Interviewer: What is the target?

Designer: A chain annotated as DltD, from the bacterium Aeribacillus, possibly just one domain of the protein. In Gram-positive bacteria, DltD helps attach D-alanine to teichoic acids.

Interviewer: Here are the starting sequences, the second being a nanobody of 124 residues.
Target: MDILLEERENQTIYFYCIASNDYRYDLAVIFSNQFFGKAMVMSLQTERFMLMCKEDIDKEEIWADKLGIHCTDTEQCKDFFRTILTNHHLAEQY
Starting binder: QVQLQESGGGLVQAGESLRLSCAASGGTSSLFEMGWFRQAPGKEREFVASINVKFGLTYAMDFVKGRFTISRDNSKNTLYLQMNSLKPEDTAVYYCAATPRRDSSLSDKAYDYWGQGTQVTVSS

The two are predicted to dock like this:
């Protein structure tokens, strides 16, 4: 088996435990140049992930099931996602 | 068949610290999450804190955040609850719980295995 491409990055993995009154969500978030401006958001409960940009946040059908987010918590999760994606964009400024 | 045994409960004065232990045995390799619940007399059993067994990520309820710390010793299959700055309101039977399920619920119904409980009494 030949390696056709190898790239390496030094990136921080952000681990979040967020919770509502009834549910906790353990998320890992990774920003990488290979994700073309999107964040990889992974649920440690479902062990599934998706690549998320700001435009995806309002489309909970794209992420809620994959991330195991209960329908009563989707609005709070949108606010959380806006916060982490906005802060990362600000940190990437010169 | 996971078996859980709590220890470390007792009588302490307000402001003091106590460390609870929960020894886990039997098919523990399948566990996904372990946690602590408590039940005061005449009240429903309530979630206190939990830890993801794979990644060690922890969560504690706001009423204990900053005072209680959950941790796990992988080599001994032992779960801990370090309780600092104890208040009389913390008086309860504390239960260790565990589950192989990937359930995000904070409800005690999300947990399959339970210990017998250990009494913690905090006097004023």
């Amino acid at each position: 088996m030949d390696i056709l491409l190898e790239e390496r990055e030094n990136q921080t993995i952000y681990f979040y435990c967020i919770a509502s009154n009834d549910y906790r969500y353990d998320l890992a978030v990774i920003f990488s140049n290979q994700f073309f401006g999107k964040a990889m958001v992974m649920s440690l409960q479902t062990e599934r992930f998706m690549l998320m940009c700001k435009e995806d946040i309002d489309k909970e059908e794209i992420w809620a099931d994959k991330l195991g987010i209960h329908c009563t918590d989707t609005e709070q999760c949108k606010d959380f996602f806006r916060t982490i994606l906005t802060n990362h964009h600000l940190a990437e400024q010169y | 068949q996971v078996q859980l045994q709590e220890s470390g409960g007792g009588l302490v004065q307000a402001g003091e610290s106590l460390r609870l232990s929960c020894a886990a045995s039997g098919g523990t390799s399948s566990l996904f999450e372990m946690g602590w619940f408590r039940q005061a007399p005449g009240k429903e059993r309530e979630f206190v804190a939990s830890i993801n067994v794979k990644f060690g990520l922890t969560y504690a309820m706001d009423f204990v955040k900053g005072r209680f710390t959950i941790s796990r010793d992988n080599s001994k299959n032992t779960l801990y609850l370090q309780m600092n700055s104890l208040k009389p309101e913390d008086t309860a039977v504390y239960y260790c719980a565990a589950t192989p399920r990937r359930d995000s619920s904070l409800s005690d119904k999300a947990y399959d295995y339970w210990g017998q409980g250990t009494q913690v009494t905090v006097s004023s």

Designer: Both are numbered sequentially along the chain, so the nanobody's numbers don't follow an antibody scheme. Structures and binding outcomes alike are computed estimates drawn from predicted interfaces; nothing here has been measured.

Interviewer: What does the target's site look like?

Designer: It is mixed. Strands supply F15, Y16, C17, A19, R24, Y25, D26 and E47; loops add S20, N21, D22, Y23, L44, Q45 and G68. So greasy and aromatic patches sit beside one positive charge, R24, and the negative charges of D22, D26 and E47. The starting binder has no reliable modelled pose there, so its contacts can't be read yet.

Interviewer: Trial 1 makes L57I/L106Y, in CDR2 and CDR3. What happens?

Designer: Neither leucine has a contact we can trust beforehand. The pair is predicted to weaken binding, so the baseline stays the starting design. The new residues aren't placed reliably either, so the contacts offer no explanation.

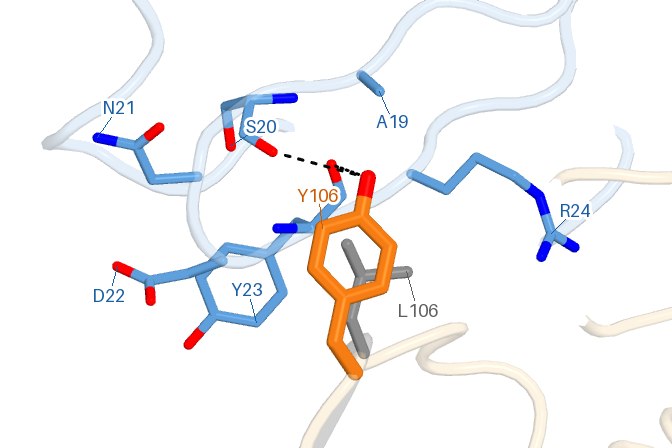
Close-up of L106Y, with the old side chain gray, the new one orange and target residues A19, S20, N21, D22, Y23 and R24 blue. Here and below, any dashes link polar atoms that lie close in one sampled model; a bond that most other predictions lack is treated as absent in the text.

Interviewer: Trial 2 is L57D/S104R, which puts a negative charge in CDR2 and a positive one in CDR3.

Designer: Again the old residues have no dependable contacts. The double substitution scores below the baseline, which is unchanged. With no trustworthy pose, the reason stays open.

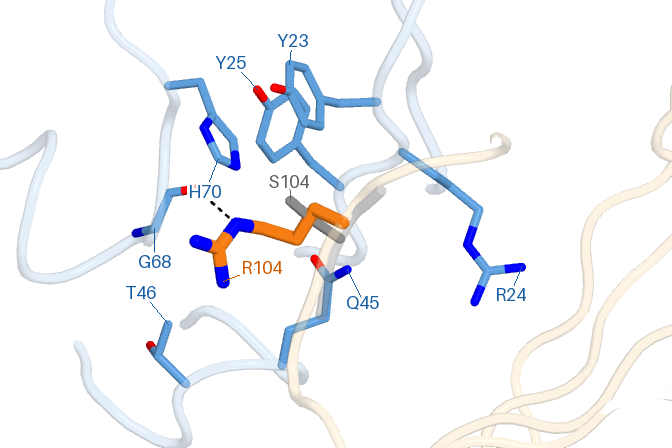
Close-up of S104R near target residues Y23, R24, Y25, Q45, T46, G68 and H70.

Interviewer: Trial 3 swaps a charged and a polar residue for larger, greasier ones: E33M in CDR1 and T58W in CDR2.

Designer: E33 and T58 also start without a clear pose. Computed binding goes up, and both substitutions join the baseline. Now M33 lies against the target's R24, while W58 only grazes C17 and R24. Methionine's apolar chain can probably rest along arginine's carbon chain, but the trial can't separate the two contributions.

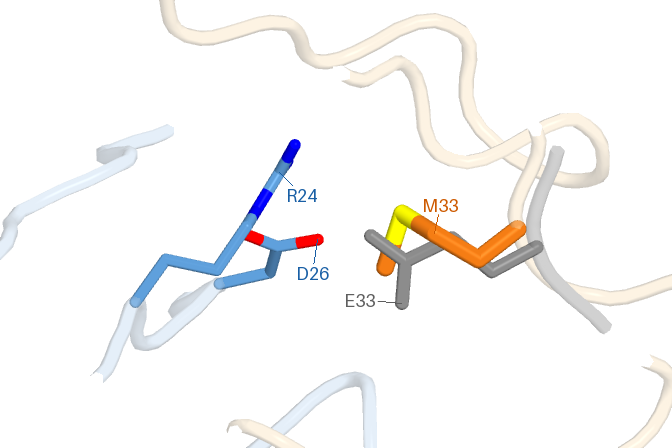
Close-up of E33M beside target residues R24 and D26.

Interviewer: Trial 4 changes three CDR2 positions, S50W/K54Y/L57M. What are the old residues doing?

Designer: With a readable pose, we can say. S50 hydrogen-bonds to the target's R24 through both backbone and side chain. K54 forms a salt bridge with E47. L57 packs against D26 and gives R24 a backbone hydrogen bond. The trio is predicted to be harmful, and the baseline holds. None of the new residues has a reliable contact. One likely cost is charge, since tyrosine can't replace lysine's salt bridge, though the three effects can't be untangled.

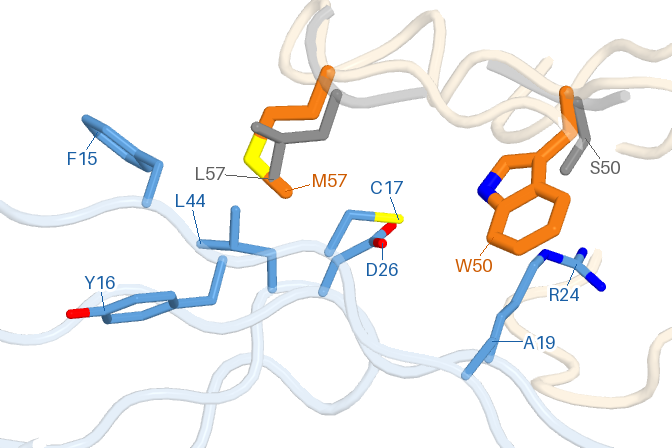
Close-up of L57M and S50W, with target residues F15, Y16, C17, A19, R24, D26 and L44.

Interviewer: Trial 5 is a single substitution in CDR3, S104I.

Designer: S104 packs against the target's Y23 and Y25, and its backbone hydrogen-bonds with that of R24. Computed binding goes down sharply, so serine stays. I104 has no dependable pose. Perhaps the bulkier side chain doesn't fit beside its present neighbours.

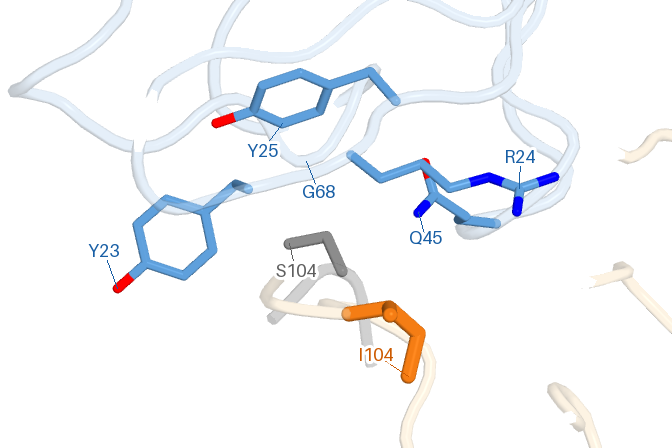
Close-up of S104I near target residues Y23, R24, Y25, Q45 and G68.

Interviewer: Trial 6 trades charge for an aromatic ring, R102F in CDR3.

Designer: R102 packs on the target's Q45 and E47 and forms a salt bridge with E47. The phenylalanine version scores below the baseline and is dropped. F102 still packs on Q45 but loses E47, presumably because it has no positive charge to offer.

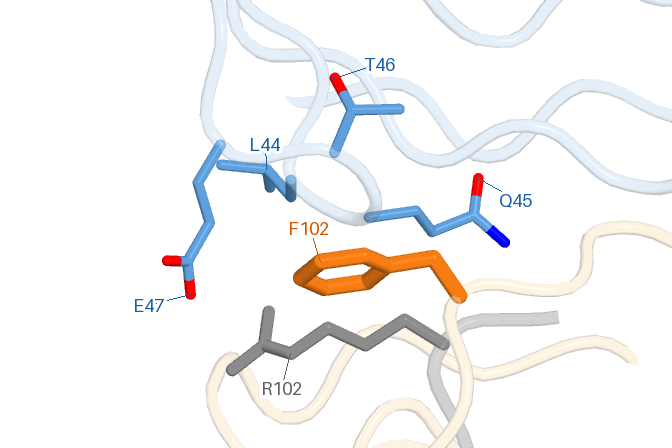
Close-up of R102F with target residues L44, Q45, T46 and E47.

Interviewer: Trial 7 combines I51V/N52S in CDR2 with S104R in CDR3.

Designer: I51 merely brushes the target's R24, N52 hydrogen-bonds to D26, and S104 has the Y23, Y25 and R24 contacts already described. Together the changes are predicted to weaken binding, and the baseline is kept. All three contacts become unreliable. Arginine at 104 may be too bulky there, but the blame can't be assigned.

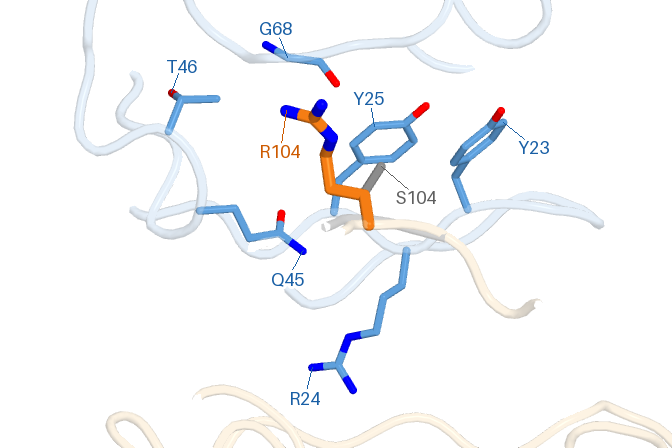
Close-up of S104R beside target residues Y23, R24, Y25, Q45, T46 and G68.

Interviewer: Trial 8 brings S104I back, now with F32M in CDR1.

Designer: F32 packs on the target's Q45, and S104 is as before. The pair scores far below the baseline, which doesn't move. Neither new residue is confidently placed. As S104I alone did similar damage, F32M needn't be at fault, and it evidently doesn't rescue the isoleucine.

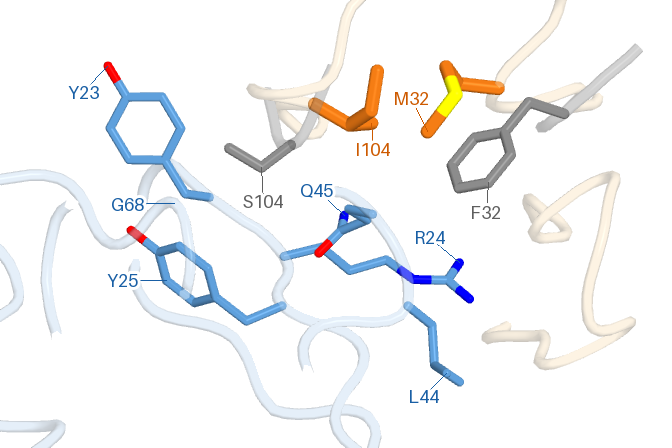
Close-up of S104I and F32M with target residues Y23, R24, Y25, L44, Q45 and G68.

Interviewer: Trial 9 makes two CDR3 substitutions, R102L/L106V.

Designer: R102 holds E47 by its salt bridge and also packs on Q45. L106 packs on the target's D22, Y23 and R24, with a backbone-to-backbone hydrogen bond to D22. The predicted loss is large, and neither substitution is kept. Both sets of contacts drop out. Leucine can't pair with E47's charge, which is a likely part of the cost, but L106V may contribute too.

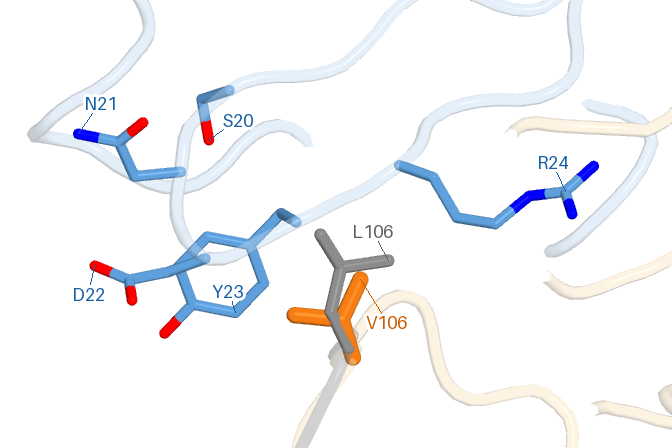
Close-up of L106V near target residues S20, N21, D22, Y23 and R24.

Interviewer: Trial 10 is subtle: S105T in CDR3, one extra methyl group.

Designer: S105 packs on the target's Y23. Even this small change is predicted to be harmful, so S105 remains. T105 has no dependable contact, and nothing in the contacts really explains why a methyl should matter.

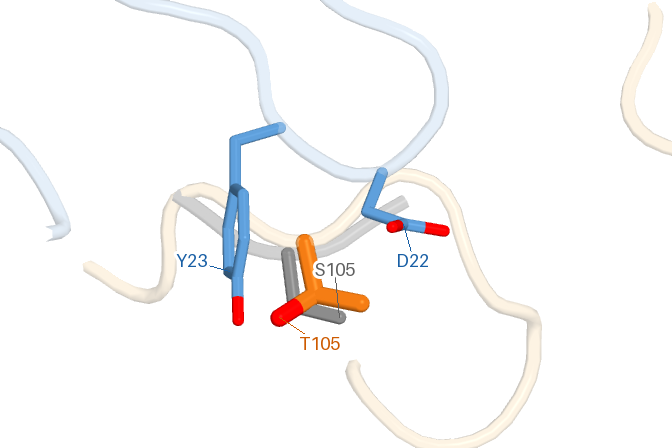
Close-up of S105T with target residues D22 and Y23.

Interviewer: Trial 11 tries S104I again, alongside F55S in CDR2 and D103S in CDR3.

Designer: F55 packs on the target's L44, D103 just grazes Q45, and S104 keeps its contacts with Y23, Y25 and R24. This time the combination is predicted to strengthen binding, and all three substitutions enter the baseline. I104 packs on Y23, Y25 and Q45 and retains the backbone bond with R24. F32 now reaches L44, L57 reaches Y16, and R102's side chain hydrogen-bonds to L44's backbone. Y59 loses C17 and S105 loses Y23. Perhaps the smaller, uncharged neighbours make room for isoleucine, but which of them matters is unknown.

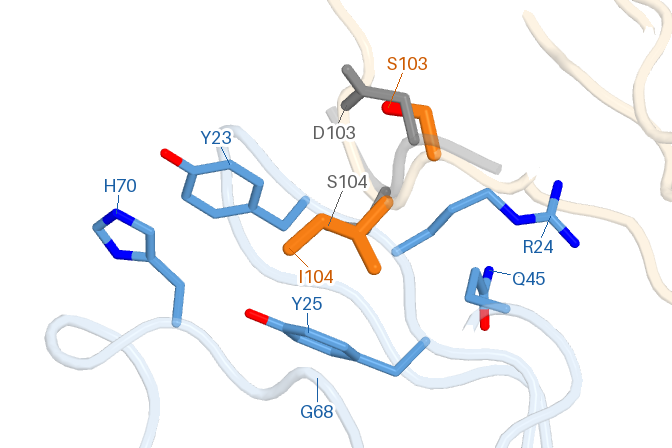
Close-up of S104I and D103S with target residues Y23, R24, Y25, Q45, G68 and H70.

Interviewer: Trial 12 touches all three loops: F32I/L57G/S103L.

Designer: F32 packs on the target's L44 and Q45. L57 packs on F15, Y16, C17 and D26, with its backbone bonded to R24. S103 barely meets Q45. Computed binding falls a long way, and the baseline stands. No new residue has a reliable pose. Glycine has no side chain to cover the greasy patch, which may be part of the problem.

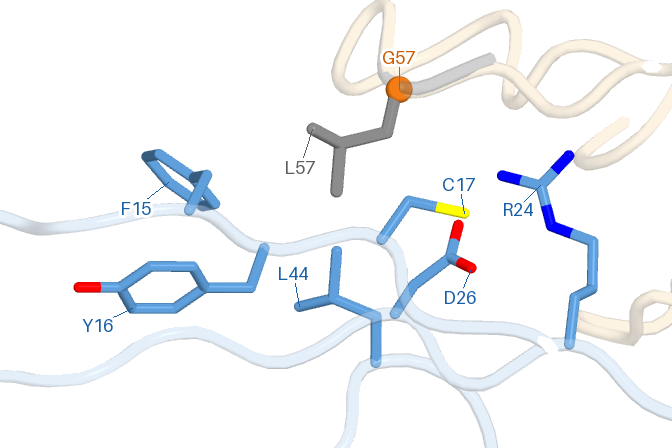
Close-up of L57G, laid onto the earlier design's pose, with target residues F15, Y16, C17, R24, D26 and L44.

Interviewer: Trial 13 looks at that position alone, with L57V.

Designer: The leucine's contacts are those just listed. Valine scores above the baseline and replaces it. V57 packs only on the target's F15 and C17 and keeps the backbone bond to R24. Meanwhile N52 packs on D26 and S55 on F15. The smaller side chain may let these neighbours settle closer, though the contacts don't fully account for the gain.

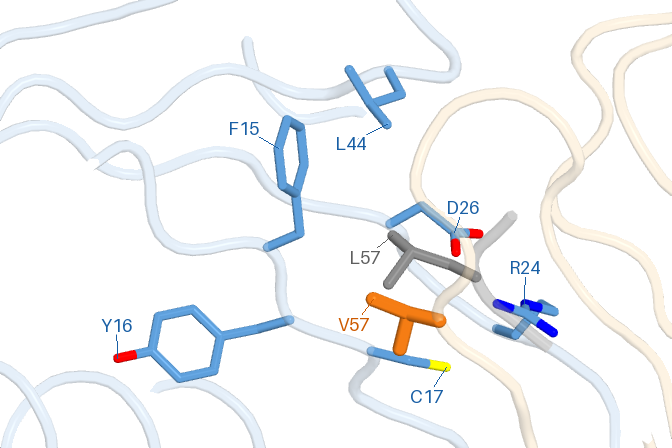
Close-up of L57V with target residues F15, Y16, C17, R24, D26 and L44.

Interviewer: Trial 14 is S107A, in CDR3.

Designer: S107 has no steady contact with the target. The substitution is predicted to be harmless, with no real change, and it isn't carried forward. A107 makes no steady contact either, which fits.

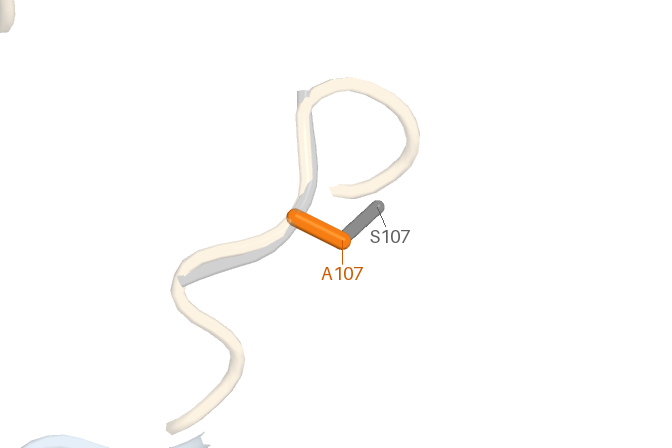
Close-up of S107A, with no target residue near enough to be drawn.

Interviewer: Trial 15 puts serine at two positions, N52S in CDR2 and R102S in CDR3.

Designer: N52 hydrogen-bonds to and packs on the target's D26. R102 pairs with E47, packs on Q45 and E47, and bonds to L44's backbone. The double substitution is predicted to weaken binding severely, so both originals stay. Neither serine is reliably placed. Serine is short and uncharged, so it probably can't do arginine's job, though N52S may also cost something.

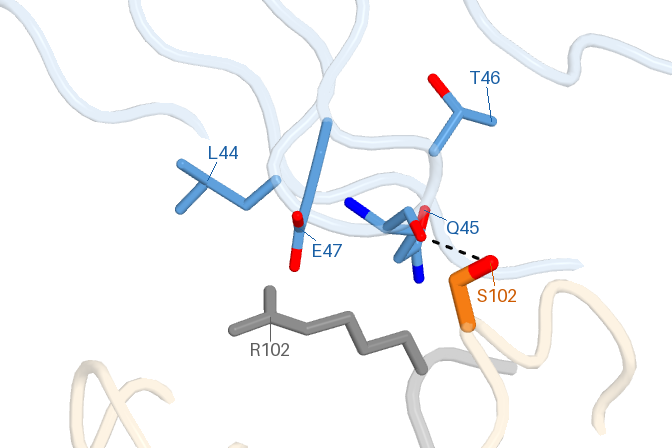
Close-up of R102S with target residues L44, Q45, T46 and E47.

Interviewer: Trial 16 pairs S107A with P100E, adding a negative charge in CDR3.

Designer: Neither P100 nor S107 steadily touches the target. The result is level with the baseline, which is retained. The new residues make no steady contact either, so the charge is probably too remote to matter.

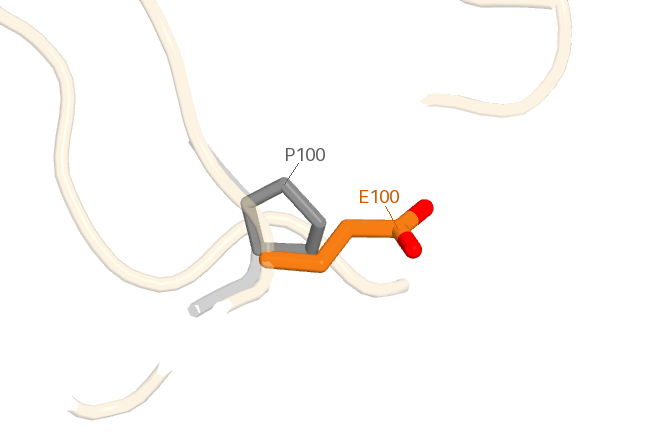
Close-up of P100E, with no target residue near enough to be drawn.

Interviewer: Trial 17 makes V57A in CDR2 and L106R in CDR3.

Designer: V57 packs on the target's F15 and C17 and bonds to R24 through its backbone. L106 packs on D22, Y23 and R24 and shares a backbone bond with D22. Computed binding drops steeply, and the baseline survives. Both residues lose a dependable pose. Arginine at 106 would bring a positive charge near the target's own R24, a plausible penalty, but V57A can't be cleared.

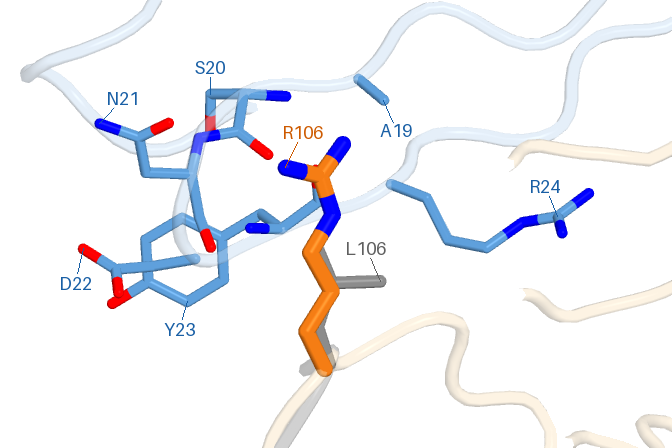
Close-up of L106R, laid onto the earlier design's pose, with target residues A19, S20, N21, D22, Y23 and R24.

Interviewer: Trial 18 revisits R102F by itself, against the newer baseline.

Designer: R102 now has its salt bridge with E47, packing on Q45 and E47, and the bond to L44's backbone. Phenylalanine is predicted to be strongly harmful, a bigger loss than in trial 6, and arginine stays. F102 has no reliable pose. The ring can't replace the charge, and there is now more to lose.

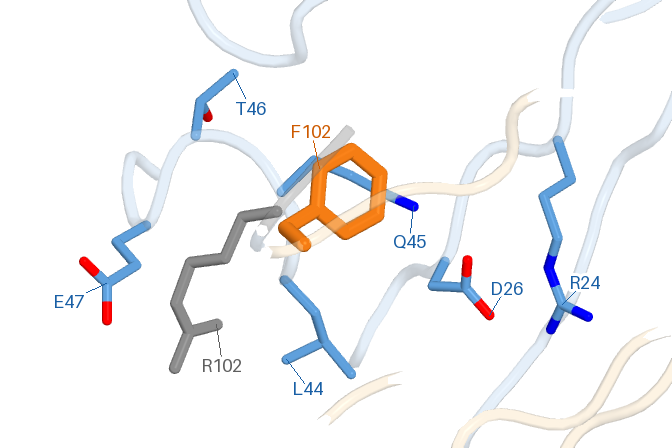
Close-up of R102F, laid onto the earlier design's pose, with target residues R24, D26, L44, Q45, T46 and E47.

Interviewer: Trial 19 is N52H/S103T/L106F.

Designer: N52 bonds to and packs on the target's D26, S103 grazes Q45, and L106 has its D22, Y23 and R24 contacts. The trio scores far below the baseline and is rejected. All three lose a confident pose. The larger ring at 106 may not fit where leucine does, but the trial can't isolate it.

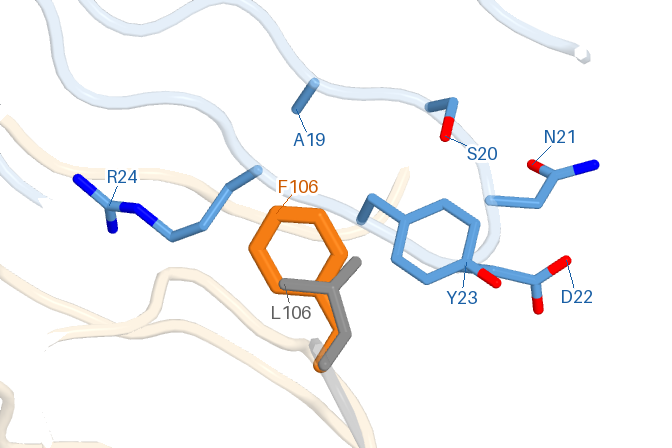
Close-up of L106F, laid onto the earlier design's pose, with target residues A19, S20, N21, D22, Y23 and R24.

Interviewer: So which design finishes best?

Designer: The one from trial 13, carrying E33M/F55S/L57V/T58W/D103S/S104I. It scores far above the start, with a moderately confident predicted interface.
Final binder: QVQLQESGGGLVQAGESLRLSCAASGGTSSLFMMGWFRQAPGKEREFVASINVKSGVWYAMDFVKGRFTISRDNSKNTLYLQMNSLKPEDTAVYYCAATPRRSISLSDKAYDYWGQGTQVTVSS

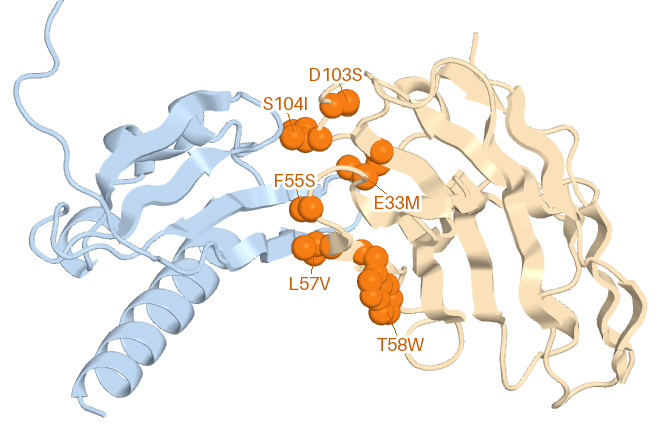
The whole final complex, with the target pale blue, the binder pale orange and the side chains that differ from the start shown as orange spheres.

Interviewer: What does this target want from a binder?

Designer: The predictions favor a positive charge at 102, facing the target's E47. Phenylalanine loses there twice on its own, and leucine and serine lose in combinations. At 57 they favor a compact, branched, greasy side chain against F15 and C17: valine beats leucine directly, while glycine and alanine fall in combinations.

Position 106 seems to want leucine beside D22, Y23 and R24. Tyrosine, valine, arginine and phenylalanine all lose there, though never tested alone. Position 104 accepts isoleucine against Y23 and Y25 only in the company of S55 and S103; on the earlier background it does great harm.

The polar contacts look worth keeping as well: S50 with R24, and N52 with D26. So does F32's ring on L44 and Q45. Their replacements all lose, but only in groups. M33 on R24 came in with W58, so its share is uncertain.

What to avoid is stripping the charge from 102 or forcing bulk into 104 without suitable neighbours. Positions 100 and 107 make no steady contact and look tolerant, so changes there are expected to do little for binding.